# Tracing mutations in an antibody Fv against a Shimia DUF306 protein

The starting design is an antibody Fv modelled against a DUF306 domain-containing protein from Shimia.

Target sequence: MKAAITACALICATASASAAQSLIGTWTCARDTVQSTALSNVTFDANGRLNALVNITFLGVDQKVFAQARYRSDYVFEAGTLSDTPVGASINAFTIDGEDARKSDHAERLRMSLLDGAAGAAKVQFTSENYMLITPGGDPINCVRMK

Starting design: VH: QVQLQQSDAELVKPGASVKISCKASGYTFTDYEMHWAKQKPEQGLEWIGYIDLFDGVTKYNEKFKGKATLTADKSSSTAYMQLNSLTSEDSAVYFCKRGVRDHWGQGTTLTVSS VL: DIQMTQSPASLSVSVGETVTITCRASENIGRFLAWYQQKQGKSPQLLVYAASNLKDGVPSRFSGSGSGTQYSLKINSLQSEDFGSYYCQHYYGLPFTFGGGTRLEIK

This is the structural model for those sequences.
């Protein structure tokens, strides 16, 4: 079932919101899809660079598949709309039933899906100074500001 | 403005080695990966490999393992590809390319002639 | 390795015509396909990524389509600057491979 496990959950980054609130800083973000559960630490810096460390558990397959990826992009946040352009990605861990598979085609396909992330817009709604909801074209991303 | 400036054309004898450079400017060199490709004079593109400047990871097309070695010098923002044990089959134009973006170097023509 | 079979190898057409170039993968590559244009003496330039997404700045007369193993690049109302070579490339897994290319020449 390895081939069926390639999933795309992620911080393909896209968002919006028009509140004059700052994305800058580090957030813990969660996204649940039918294909995966992702939990990430996302840092938006003042120079327009996004850095993320993403932990992904893949769903809907017989094997237990887990990945940890590092993702970098250039982001733009204007008028409540967030978009980004991928810069780099690496796979820190990729396991299938607990066995290391970082050198597998599955791991490379995940890396390329992060880098292939189309520049698209997502809306950002700040529900407080420490909470935001990012709504891309799919399942929402719930973020809490880290201290 | 992103620029990738490659070293000049090379004319070399069979059996020699050559080191092609790709000097980057206009962006943060260590944030991106650098890809290399080969194009024979009659057309035909082949992907050689990449080096991720962020963590130093290299990946090669198996066809080029032992033929090509990818390195970089972070202090000069320059990526390198060394080609060993040259034969006439290595005569081609070689390109560097930044990441998945369409920023290509101008190409370096390598001619291997006895 | 995944093989990319591109056709036709060359075309001779006139300005204003519509052209379709096809690319077939030896196995399912999903959306992981790109199209490149290369004018003589120049570096390749990305036209389409993810099978159907136009790179910013590429004229809308270009379109990509396909999924699975069959892909097409279509050029509507061909312009004089569109002549050159076109390549598909998959990036589904390593190694990345290119199609053999299509040379588009003025009739």
């Amino acid at each position: 079932m390895k081939a069926a496990i390639t999933a795309c959950a992620l911080i393909c980054a896209t968002a919006s919101a028009s509140a004059a609130q700052s994305l800058i800083g580090t957030w813990t973000c969660a996204r649940d899809t039918v294909q995966s559960t992702a939990l990430s630490n996302v840092t938006f810096d003042a120079n327009g660079r996004l850095n993320a460390l993403v932990n992904i558990t893949f769903l809907g397959v017989d094997q237990k598949v887990f990945a940890q990826a590092r993702y970098r992009s250039d982001y733009v946040f204007e008028a409540g709309t967030l978009s980004d352009t991928p810069v780099g990605a690496s796979i820190n861990a990729f396991t299938i039933d607990g066995e290391d598979a970082r050198k597998s085609d599955h791991a490379e396909r995940l890396r390329m899906s992060l880098l292939d992330g189309a520049a698209g817009a997502a809306k950002v709604q700040f529900t407080s100074e420490n909470y935001m909801l990012i709504t891309p074209g799919g399942d929402p991303i719930n973020c809490v500001r880290m201290k | 403005q992103v620029q990738l400036q490659q070293s000049d054309a090379e004319l070399v004898k069979p059996g020699a080695s050559v080191k092609i450079s790709c000097k980057a400017s206009g962006y943060t060199f260590t944030d991106y990966e650098m890809h290399w490709a080969k194009q024979k004079p009659e057309q035909g593109l082949e992907w050689i490999g990449y080096i991720d400047l962020f963590d130093g990871v290299t990946k090669y097309n198996e066809k080029f393992k032992g033929k090509a070695t990818l390195t970089a010098d972070k202090s000069s923002s320059t990526a390198y590809m060394q080609l060993n044990s040259l034969t006439s089959e290595d005569s081609a134009v070689y390109f560097c390319k930044r990441g998945v973006r369409d920023h290509w170097g101008q190409g370096t023509t390598l001619t291997v002639s006895s | 390795d995944i093989q990319m079979t591109q056709s036709p190898a060359s075309l001779s057409v006139s300005v204003g015509e519509t052209v379709t170039i096809t690319c077939r993968a030896s196995e399912n590559i999903g959306r992981f396909l790109a199209w490149y244009q290369q004018k003589q003496g120049k570096s390749p330039q990305l036209l389409v990524y993810a099978a159907s997404n136009l790179k910013d700045g590429v004229p809308s007369r270009f379109s990509g389509s396909g999924s699975g193993t069959q892909y097409s690049l279509k050029i509507n109302s061909l312009q004089s600057e569109d002549f050159g070579s076109y390549y598909c490339q998959h990036y589904y897994g390593l190694p990345f491979t290119f199609g053999g290319g299509t040379r588009l020449e003025i009739k």

Binder residues are labelled HC (heavy chain) or LC (light chain) and numbered sequentially along each chain, not by an antibody scheme. All structures and outcomes here are computed, and none has been checked in the laboratory.

The HC lies across the target's strands, where HC Asp31 pairs with target Arg49, HC Asp52 pairs with target Arg72, and HC Tyr32 covers target Val87. On a target helix, Arg111 meets HC Glu33 and HC Tyr50, while Met112 sits among HC Val100 and several LC aromatic rings. The LC also reaches target Asp116 in the loop that follows.

## 1. HC Phe54Trp and LC Tyr91Arg

HC Phe54 rests against target Arg70 and Arg72, and LC Tyr91 against target Met112 and Asp116. With tryptophan and arginine in their places, the mutant is a better predicted binder and becomes the running best.

Both new residues keep those neighbours, and LC Arg91 adds a salt bridge to target Asp116. That charge pairing is a plausible reason, although this mutant cannot separate the two mutations.

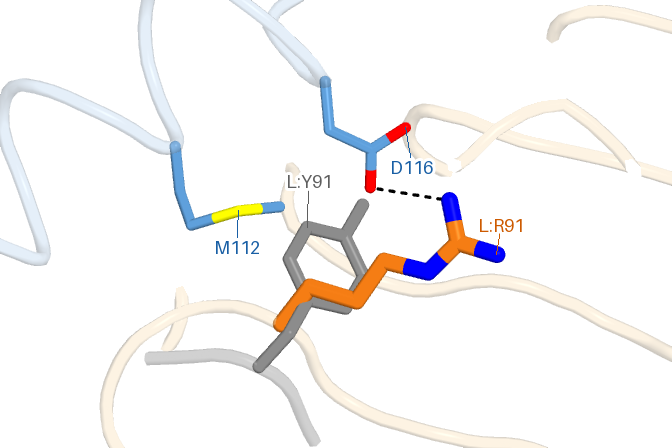
LC Tyr91Arg beside target Met112 and Asp116, with the old side chain gray, the new one orange and target residues blue. Dashes in these pictures mark polar contacts in a single prediction; only those that persist from model to model count as bonds in the text.

## 2. LC Phe32Ile and LC Arg91Ala

LC Phe32 lies over target Met112 and Ser113, while LC Arg91 pairs with target Asp116. Shrinking both is expected to reduce affinity greatly, so neither mutation is kept.

LC Ile32 touches target Asp116 instead, LC Ala91 only grazes target Met112, and HC Val100 loses target Leu115. Uncovering the helix and removing the salt bridge probably both contribute.

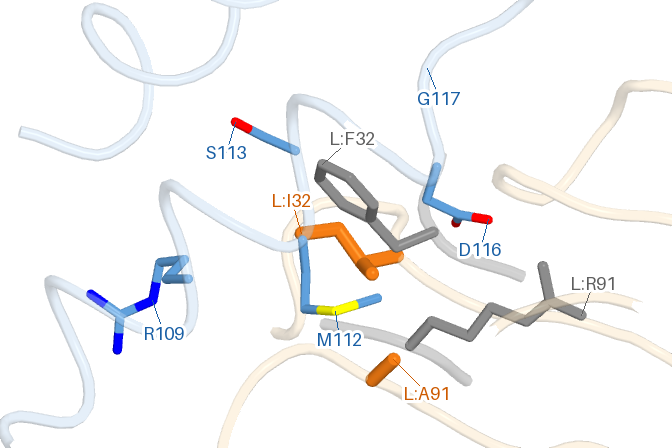
LC Phe32Ile and LC Arg91Ala with target Arg109, Met112, Ser113, Asp116 and Gly117.

## 3. LC Arg91Phe

Here only LC Arg91, which contacts target Met112 and Asp116, is replaced. The phenylalanine mutant is predicted to bind more weakly, and arginine stays.

The ring still meets target Met112 but offers Asp116 no charge partner. New contacts from HC Tyr50 to target Glu108 and from HC Asp52 to target Ser90 do not compensate, which suggests that the salt bridge matters.

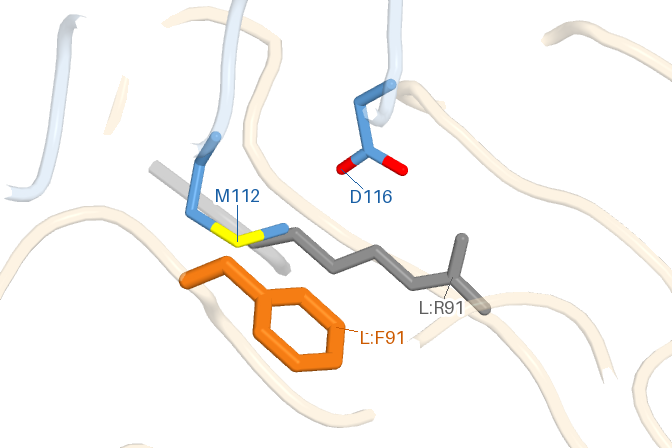
LC Arg91Phe with target Met112 and Asp116.

## 4. LC Tyr92His

LC Tyr92 lies against target Arg109 and hydrogen-bonds to it. Histidine leaves predicted affinity about the same, and the running best keeps tyrosine.

LC His92 makes both kinds of contact too, so either polar ring seems to suit this arginine.

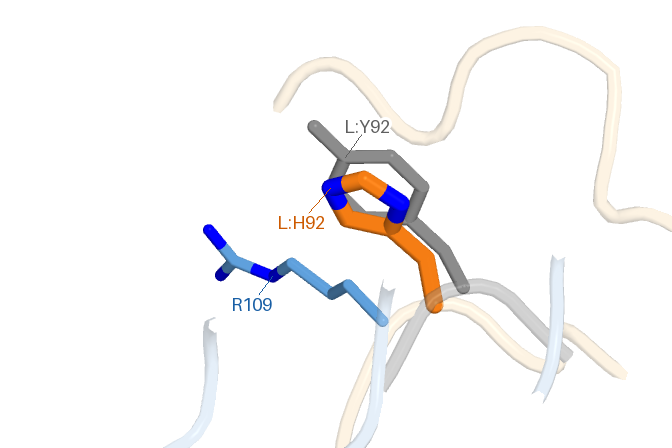
LC Tyr92His with target Arg109.

## 5. HC Asp55Glu and HC Arg101Ser

HC Asp55 just brushes target Ser90, and HC Arg101 leans on target Pro86. The double mutant is a far poorer predicted binder and is dropped.

The longer HC Glu55 sits against target Ser90 and hydrogen-bonds to it, whereas HC Ser101 makes no lasting target contact. Losing the arginine's reach may outweigh the new bond, but neither mutation is tested alone.

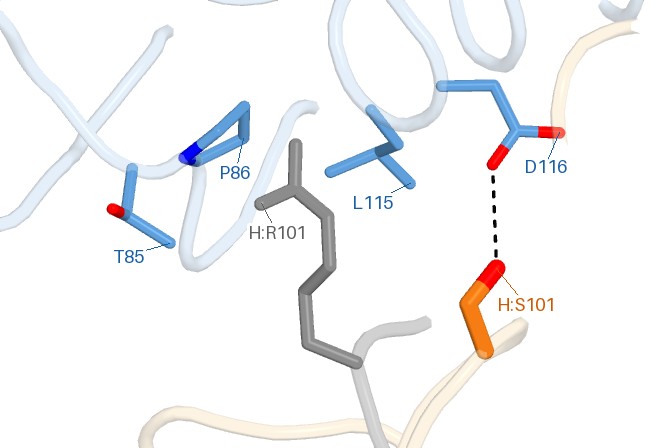
HC Arg101Ser with target Thr85, Pro86, Leu115 and Asp116.

## 6. HC Glu33Asp and LC Gly93Ser

HC Glu33 forms a salt bridge with target Arg111, while LC Gly93 has no consistent partner on the target. Together, the mutations are predicted to stabilize the complex, and both join the running best.

HC Asp33 keeps the bridge, and LC Ser93 skims target Arg109. Elsewhere, HC Asp31, Tyr50 and Asp52 gain contacts with target Val87, Glu108 and Ser90, respectively. The interface may be settling more closely, though which mutation is responsible is unclear.

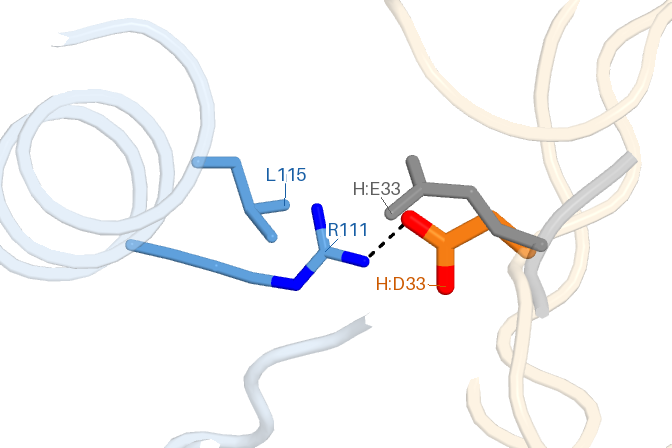
HC Glu33Asp with target Arg111 and Leu115.

## 7. HC Tyr50Asn and LC Asn53Trp

HC Tyr50 touches and hydrogen-bonds to target Glu108 and Arg111, while LC Asn53 only just reaches target Ala118 and Ala119. Predicted binding is essentially unchanged by the pair, and the running best stands.

HC Asn50 nearly loses contact with the helix, but LC Trp53 covers both target alanines. HC Lys59 gains a salt bridge to target Glu108 while approaching the like-charged Arg111. Gains and losses may cancel.

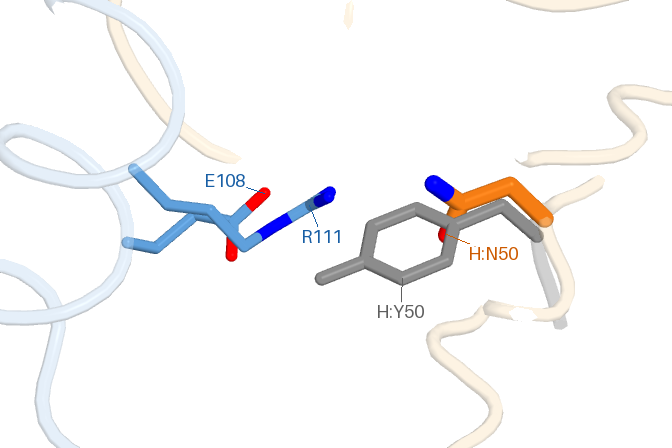
HC Tyr50Asn with target Glu108 and Arg111.

## 8. HC Asp31Ser and LC Tyr92Lys

HC Asp31 pairs with target Arg49, touches Val87 and bonds through its backbone to Arg72. LC Tyr92 holds target Arg109. This mutant is predicted to bind far more weakly and is discarded.

HC Ser31 keeps the backbone bond but offers target Arg49 only a hydrogen bond, and LC Lys92 hardly meets target Arg109. Removing an acid near one arginine and adding positive charge near another could each be costly.

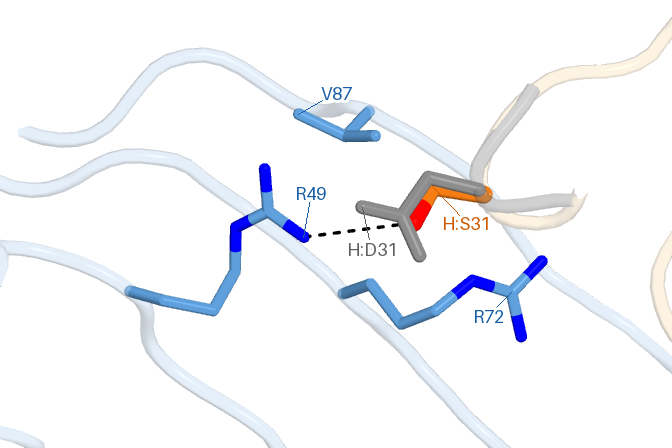
HC Asp31Ser with target Arg49, Arg72 and Val87.

## 9. HC Asp33Leu

Leucine replaces HC Asp33, the salt-bridge partner of target Arg111. The mutation is predicted to destabilize the complex severely, so aspartate remains.

HC Leu33 has only glancing contact with target Arg111 and Leu115. HC Val100 also loses target Met112, and LC Tyr92 its hydrogen bond to target Arg109. The acid appears to anchor the helix in a way that a hydrophobic side chain of similar shape cannot.

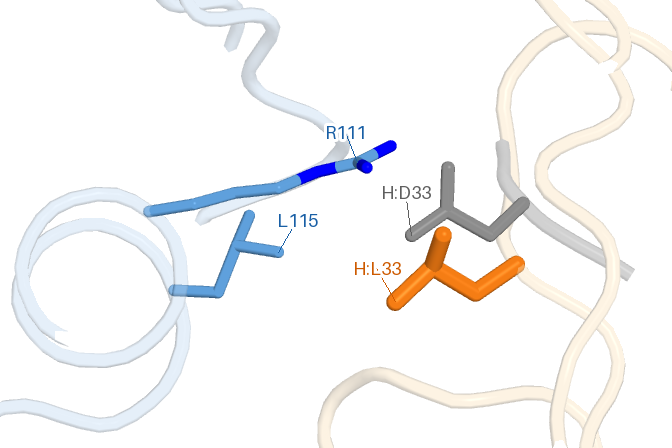
HC Asp33Leu with target Arg111 and Leu115.

## 10. HC Asp33Glu and HC Trp54Phe

These mutations restore the starting residues at HC Asp33, paired with target Arg111, and HC Trp54, against target Arg70 and Arg72. The result is a comparable predicted binder, and the running best is retained.

The salt bridge and ring contacts persist, though HC Asp31 loses target Val87 and HC Asp52 its bond to target Ser90. Side-chain class seems to matter more than size here. This hints, without proving, that the LC mutations contribute to the gains in mutants 1 and 6.

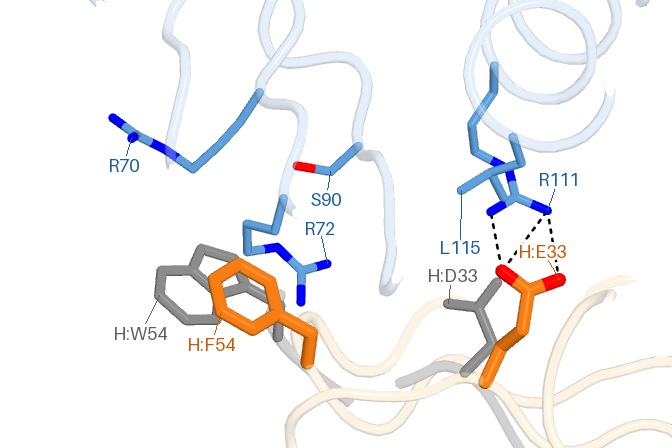
HC Trp54Phe and HC Asp33Glu with target Arg70, Arg72, Ser90, Arg111 and Leu115.

## 11. LC Arg91His

LC Arg91 runs alongside target Met112 and pairs with Asp116. Histidine here is expected to reduce affinity and is not adopted.

LC His91 still touches target Met112 and hydrogen-bonds to Asp116. Being mostly neutral, it probably cannot match the attraction that a full positive charge provides.

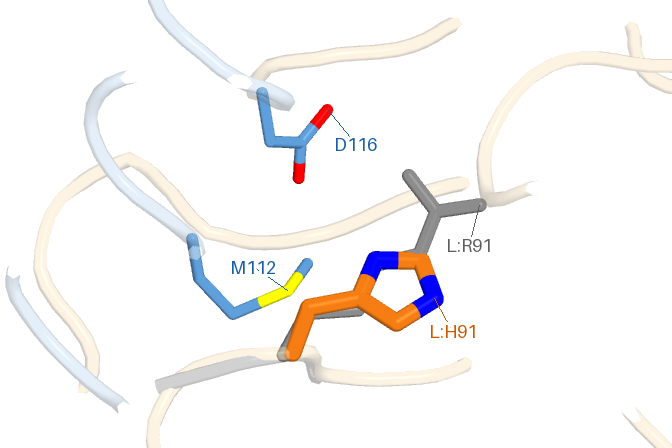
LC Arg91His with target Met112 and Asp116.

## 12. LC Tyr49Trp

The framework residue LC Tyr49 sits against target Ala119. Tryptophan makes little difference to predicted affinity, so tyrosine stays.

LC Trp49 meets the same alanine, while HC Arg101 loses a hydrogen bond to the backbone of target Gly117. The larger ring apparently finds little more to grip.

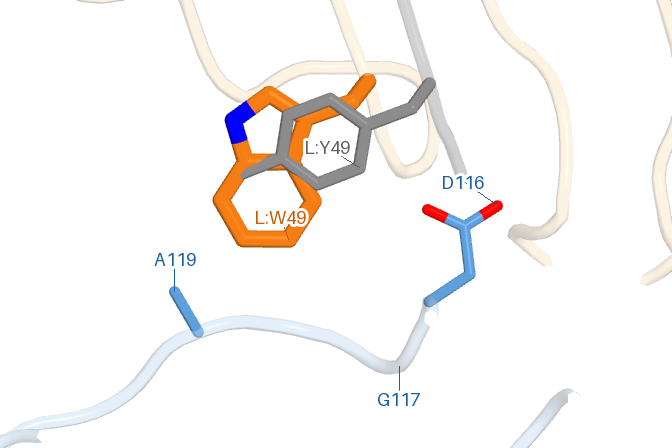
LC Tyr49Trp with target Asp116, Gly117 and Ala119.

## 13. HC Val100Ile

HC Val100 nestles against target Met112 and Leu115. The isoleucine mutant is predicted to bind about as tightly as the running best and is not carried forward.

HC Ile100 keeps both contacts and also reaches target Asp116. An extra nonpolar carbon seems to fit but may offer little beside a charged residue.

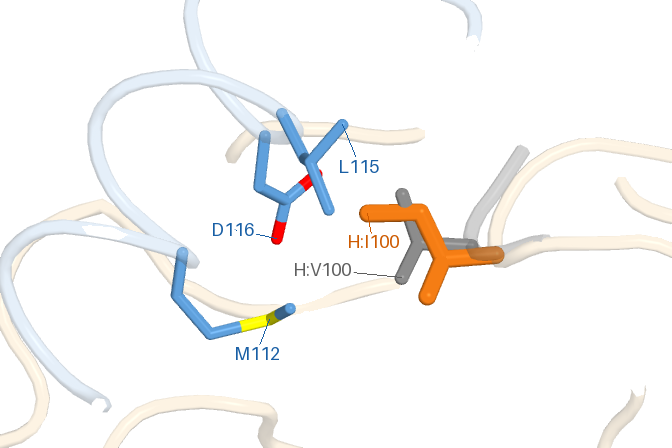
HC Val100Ile with target Met112, Leu115 and Asp116.

## 14. HC Asp52Asn

In the running best, HC Asp52 hydrogen-bonds to target Ser90. Exchanging its acid for an amide is expected to enhance affinity, and the mutation is kept.

HC Asn52 bonds to the backbone of target Ala89 instead. HC Trp54 gains target Tyr71 and Gly88, and HC Asp31 trades its backbone bond to target Arg72 for a salt bridge, although HC Val100 loses target Met112. Unlike a carboxylate, an amide can donate hydrogen bonds, which may help seat this loop against the strands.

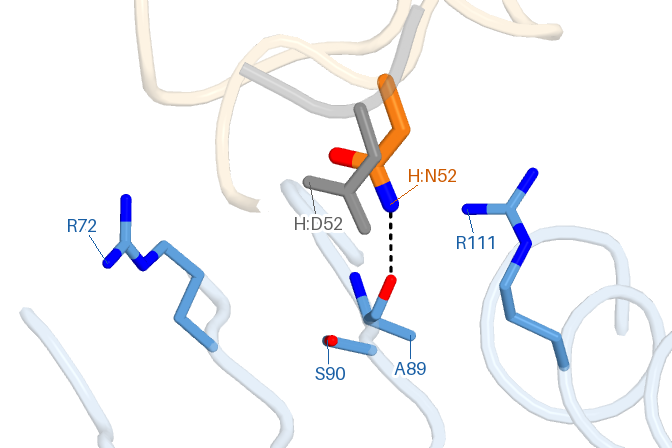
HC Asp52Asn with target Arg72, Ala89, Ser90 and Arg111.

## The resulting design

Mutant 14 is the overall best and a far better predicted binder than the start, with a confidently modelled interface. It carries HC Glu33Asp, Asp52Asn and Phe54Trp, together with LC Tyr91Arg and Gly93Ser.

Final design: VH: QVQLQQSDAELVKPGASVKISCKASGYTFTDYDMHWAKQKPEQGLEWIGYINLWDGVTKYNEKFKGKATLTADKSSSTAYMQLNSLTSEDSAVYFCKRGVRDHWGQGTTLTVSS VL: DIQMTQSPASLSVSVGETVTITCRASENIGRFLAWYQQKQGKSPQLLVYAASNLKDGVPSRFSGSGSGTQYSLKINSLQSEDFGSYYCQHRYSLPFTFGGGTRLEIK

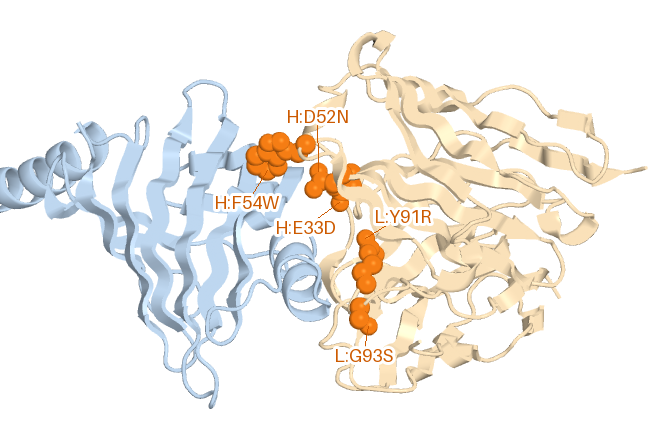
The whole final complex, with the target pale blue, the binder pale orange and side chains that differ from the start as orange spheres.

## What this target wants from a binder

The predictions most clearly favor complementary charges: an acid of either length at HC 33 for target Arg111, and arginine at LC 91 for target Asp116. They also favor asparagine over aspartate at HC 52, beside the backbone of target Ala89.

Around these, the favored models place an aromatic ring at HC 54 over target Arg70 and Arg72, and a polar ring at LC 92 against target Arg109. HC Asp31, HC Arg101 and LC Phe32 look worth keeping, although that evidence comes only from double mutants. Extra bulk at LC 49 or HC 100 brings no predicted gain.

The predictions argue against replacing the key charges with neutral side chains, even ones that still touch or hydrogen-bond to the target. More tentatively, they also discourage placing a lysine beside target Arg109.